The target is SSIL_2092, a UPF0346 family protein from Bacillales. Its binding site combines aromatic, polar and acidic side chains on helices and adjoining loops.

Target sequence: MKKSFYHFALTYRGGEWSDEKVRFAESMFLDHAFPKMSDSFEELTNYIEFQSDEYLTIGAFDQLWDLYESKFSI

The binder is a three-helix miniprotein of 87 residues, starting as: GLVEEFYENAAIQAELVPIGLDLLDQMNAVKKAIKKESTPELEAKLAELTAEFEYYSPQFKEVKAKQDVVDAKLRKKYGPEIIEYLN

Every structure and binding effect described here is computed rather than measured. Each round mutates the template, meaning the best design so far.

## Round 1: Asp25 and Phe60

The binder receives leucine in place of Asp25, which hydrogen-bonds to target Asn46, and tyrosine in place of Phe60, which rests against target Ala33, Phe50 and Gln51. The pair is predicted to be unfavorable for binding and is discarded. The variant cannot be placed reliably on the target, and neither mutation can be blamed individually.

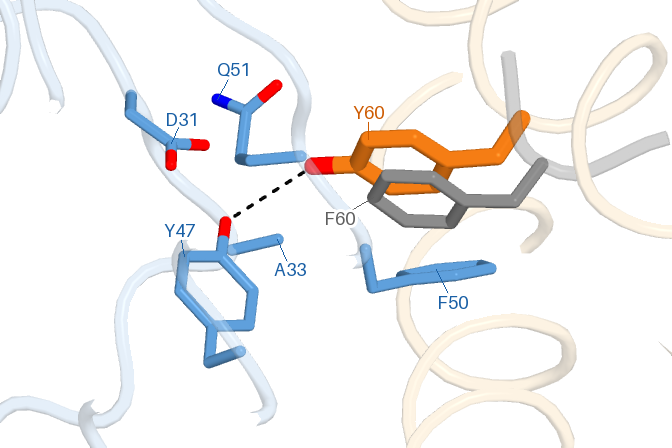
Tyrosine (orange) in place of Phe60 (gray), with target Asp31, Ala33, Tyr47, Phe50 and Gln51 (blue). In every panel, a dashed line is a polar contact in that particular model; some don't hold up in repeat predictions, and the text doesn't count them.

## Round 2: Arg75

Leucine goes in place of Arg75, which lies against target Leu30. Predicted affinity stays about the same, and the template stands. The new leucine only grazes Leu30, suggesting that close contact here contributes little.

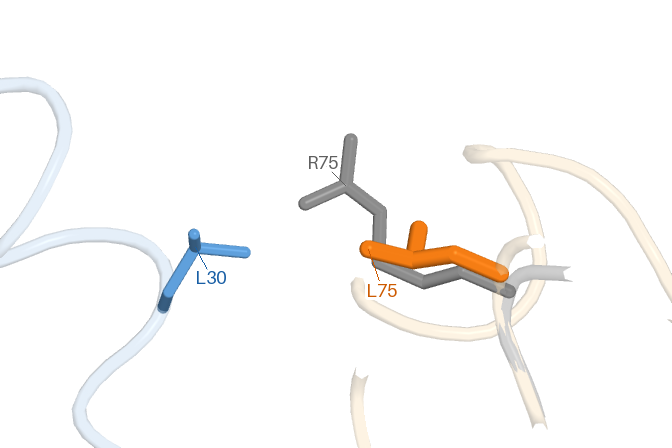
Leucine in place of Arg75, with target Leu30.

## Round 3: Asn28

The mutation is glutamate in place of Asn28, a hydrogen-bond partner of target Asn46. Relative to the template, it is predicted to be detrimental to binding and is dropped. No dependable binding geometry emerges; the longer, charged side chain may be a poorer partner for the target's amide.

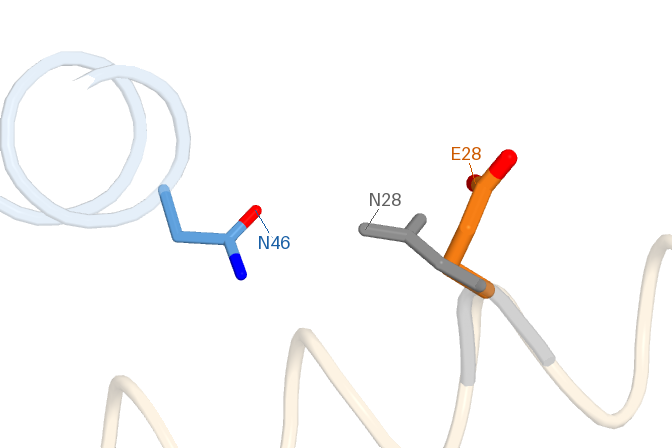
Glutamate in place of Asn28, with target Asn46.

## Round 4: Ile83

Alanine goes in place of Ile83, which contacts target Phe29, Leu30 and His32. The mutation is modelled as neutral for binding and is not kept. Alanine reaches only Phe29, while binder Lys64 gains contact with target Asp31 and binder Leu24 loses target Glu49. Bulk at position 83 appears dispensable.

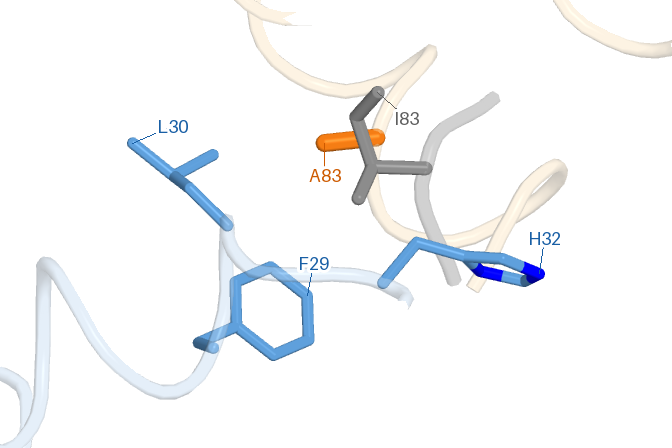
Alanine in place of Ile83, with target Phe29, Leu30 and His32.

## Round 5: Lys61 and Ile83

This round puts glutamine in place of Lys61, which touches target Ser52, and tyrosine in place of Ile83, against target Phe29, Leu30 and His32. Predicted affinity holds level, so neither is retained. Glutamine hydrogen-bonds to the target backbone at Phe50 and Gln51, and tyrosine keeps Phe29 and Leu30 but not His32. Gains and losses may cancel, or each may matter little.

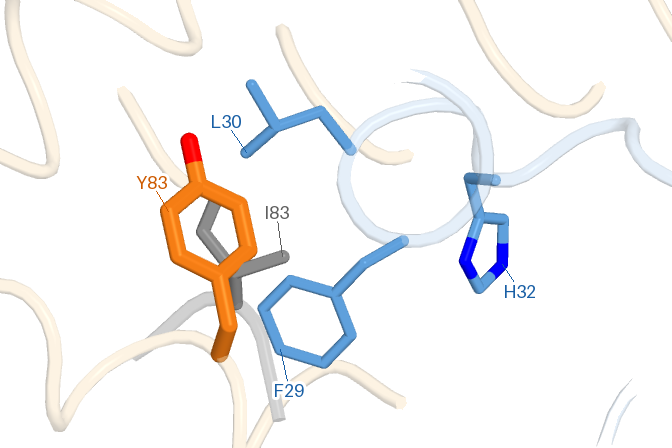
Tyrosine in place of Ile83, with target Phe29, Leu30 and His32.

## Round 6: Val17

Leucine goes in place of Val17, which sits against target Tyr47. The change is expected to be detrimental to binding, and valine stays. The modelled complex is too uncertain to show contacts, but the larger side chain may crowd a closely fitted aromatic surface.

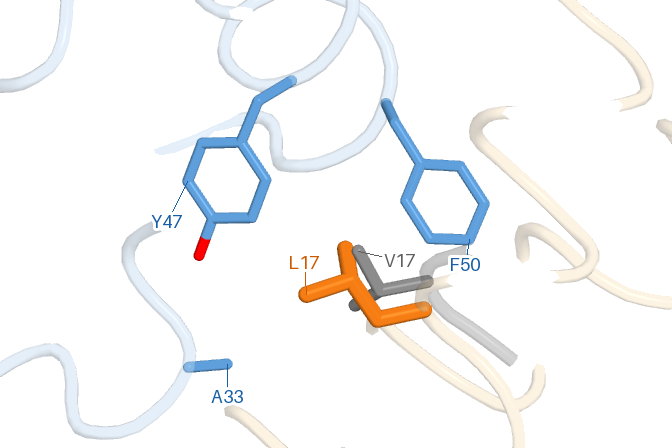
Leucine in place of Val17, with target Ala33, Tyr47 and Phe50.

## Round 7: Arg75

Glutamate in place of Arg75 reverses the charge of a side chain contacting target Leu30. It is computed to be neutral for binding and is set aside. Like leucine earlier, glutamate merely brushes Leu30, so positive charge seems unnecessary here.

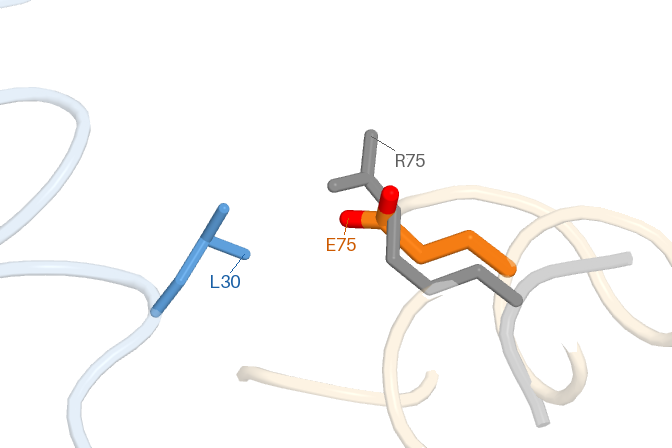
Glutamate in place of Arg75, with target Leu30.

## Round 8: Asp25 and Arg75

The binder takes serine in place of Asp25, hydrogen-bonded to target Asn46, and methionine in place of Arg75, against target Leu30. Predicted affinity goes up, and both enter the template. Serine lightly touches target Glu42 and Asn46, while methionine preserves the Leu30 contact. Removing a carboxylate near Glu42 may ease repulsion, and methionine may suit its nonpolar partner, but their effects cannot be separated.

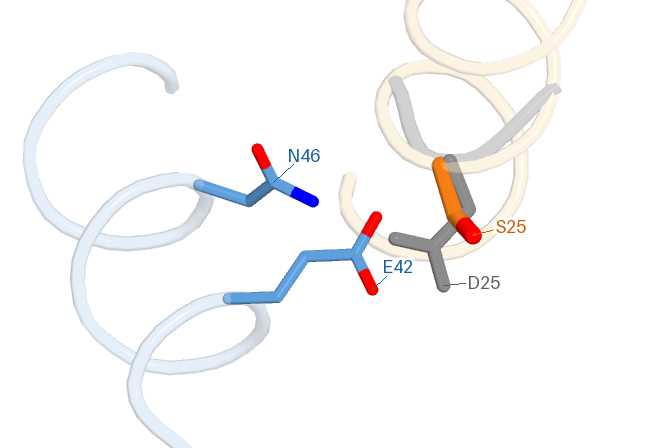
Serine in place of Asp25, with target Glu42 and Asn46.

## Round 9: Phe60

Asparagine goes in place of Phe60, whose ring meets target Ala33, Phe50 and Gln51. The mutation is predicted to be favorable for binding and is carried forward.

Asparagine still contacts Phe50 and now hydrogen-bonds to its backbone and to Gln51. A compact amide probably satisfies polar groups that a phenyl ring can only cover. Elsewhere, binder Val17 reaches target Phe50 and binder Lys64 settles against target Asp53. The gain comes even though binder Asp68 approaches the like-charged Asp53, and binder Asp71 and Ile83 lose target His32.

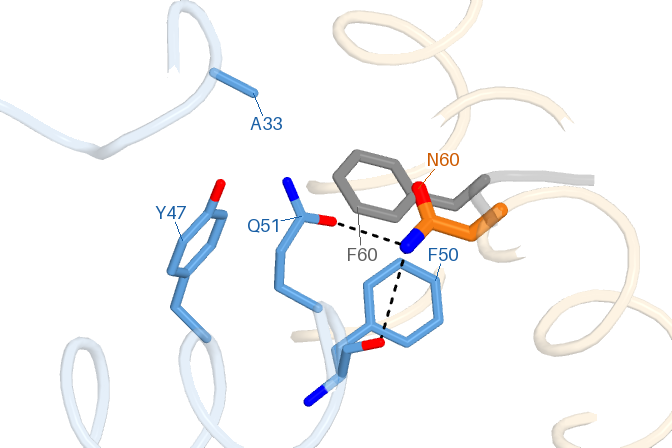
Asparagine in place of Phe60, with target Ala33, Tyr47, Phe50 and Gln51.

## Round 10: Glu81

Aspartate goes in place of Glu81, a third-helix residue without persistent target contact. This is expected to be neutral for binding, and the template is unchanged. Aspartate keeps the charge and likewise stays out of the interface, which probably accounts for the result.

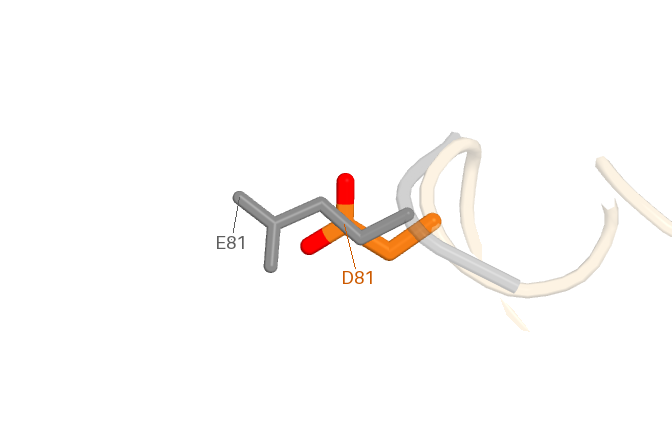
Aspartate in place of Glu81, with no target residue close enough to draw.

## Round 11: Glu4

Lysine in place of Glu4 alters a first-helix position that makes no lasting target contact. The mutation is modelled as neutral for binding and is left out. Lysine finds no partner either, and is presumably too distant for its charge to matter.

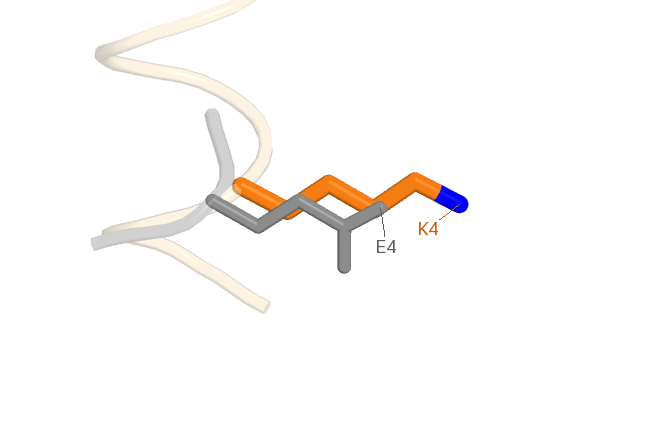
Lysine in place of Glu4, with no target residue close enough to draw.

## Round 12: Leu86

Phenylalanine goes in place of Leu86, which just grazes target His32. Predicted affinity stays about the same, and leucine remains. The ring's contact is equally marginal. Binder Asp71 and Ile83 regain His32, perhaps offset by the loss of the contacts that binder Val17 and Lys64 acquired in round 9.

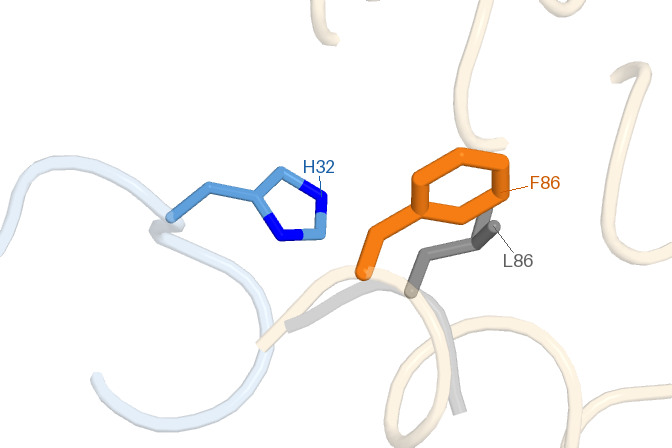
Phenylalanine in place of Leu86, with target His32.

## Round 13: Ser25

Lysine goes in place of Ser25, which skims target Glu42 and Asn46. Relative to the template, it is predicted to be neutral for binding, so serine stays. Lysine touches the same residues faintly and forms no salt bridge, which may be why the positive charge adds nothing.

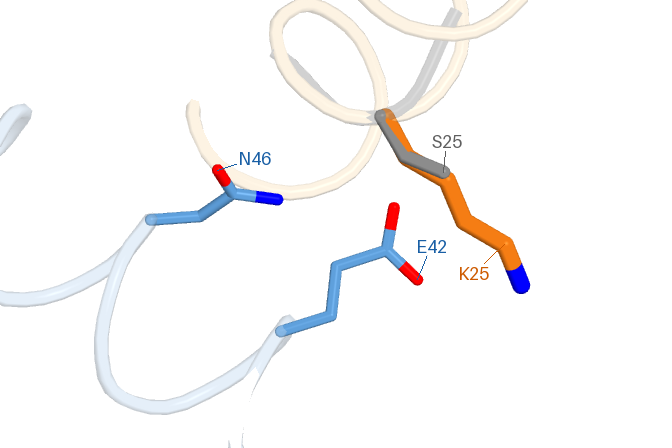
Lysine in place of Ser25, with target Glu42 and Asn46.

## Round 14: Phe6 and Leu86

The binder receives tyrosine in place of Phe6, which rests on target His32, and serine in place of Leu86, which brushes the same histidine. The pair is predicted to be strongly unfavorable for binding and is discarded. Tyrosine keeps the His32 contact while serine loses touch, changes too modest to explain so large a drop. A poorly accommodated tyrosine hydroxyl or lost hydrophobic support within the binder could be responsible.

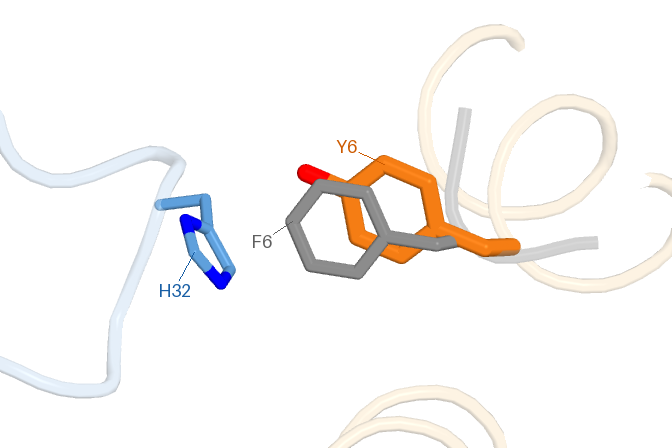
Tyrosine in place of Phe6, with target His32.

## Round 15: Asp71

Threonine goes in place of Asp71, which in this template only skims target Leu30. Predicted affinity goes up, and threonine joins the template. Its touch on Leu30 is just as light, so contacts do not explain the gain. An uncharged side chain may be easier to accommodate beside leucine.

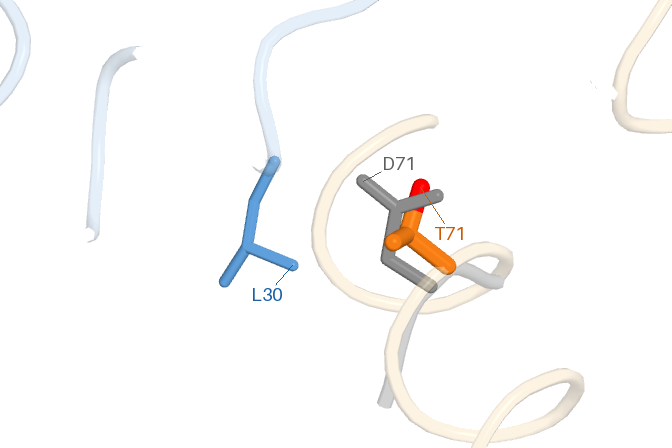
Threonine in place of Asp71, with target Leu30.

## Round 16: Tyr7

Phenylalanine goes in place of Tyr7, which has no sustained target contact. The mutation is expected to be neutral for binding and is not adopted. Phenylalanine also stays clear of the target, so the hydroxyl seems unimportant to recognition.

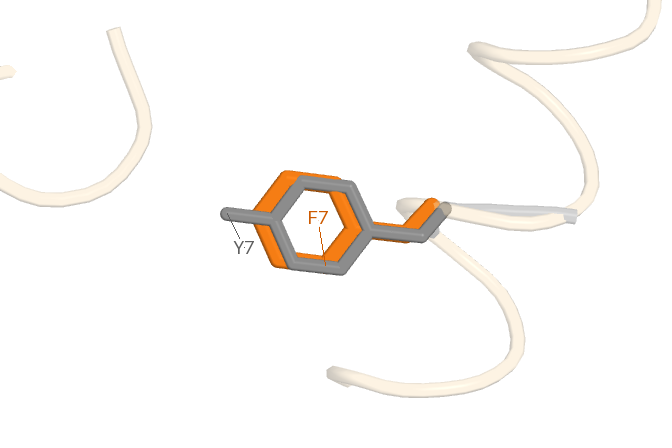
Phenylalanine in place of Tyr7, with no target residue close enough to draw.

## The resulting design

The best design carries Ser25, Asn60, Thr71 and Met75. It has a confidently modelled interface and is predicted to be a far better binder than the starting protein.

Final sequence: GLVEEFYENAAIQAELVPIGLDLLSQMNAVKKAIKKESTPELEAKLAELTAEFEYYSPQNKEVKAKQDVVTAKLMKKYGPEIIEYLN

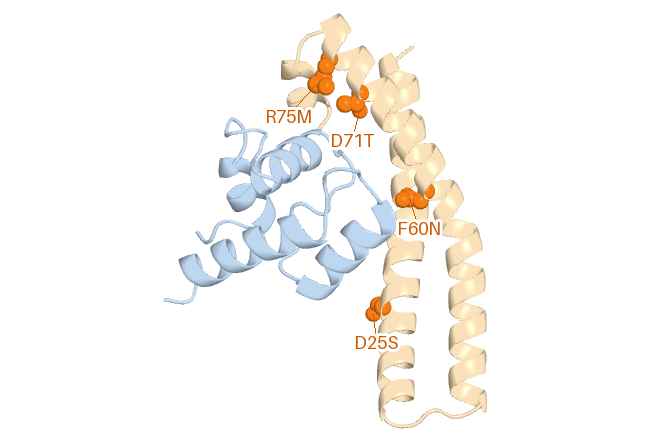
The final complex, with the target pale blue, the binder pale orange and side chains that differ from the start as orange spheres.

## What the predictions favor

The favored binder covers the target helix bearing Tyr47 and Phe50 with nonpolar Val17, Leu21, Leu24 and Phe53. Short, neutral amides supply hydrogen bonds: Asn28 to target Asn46, and Asn60 to target Gln51 and the Phe50 backbone. Binder Lys64 forms a salt bridge with target Asp53, and binder Phe6 and Asn87 engage target His32. Of these positions, only 17, 28 and 60 are tested individually.

Near target Leu30, the predictions prefer threonine to aspartate at binder position 71, while positions 75 and 83 tolerate varied side chains. Serine and lysine serve equally at position 25. The predictions argue against leucine at 17 and glutamate at 28, against combining Leu25 with Tyr60, and most strongly against combining Tyr6 with Ser86.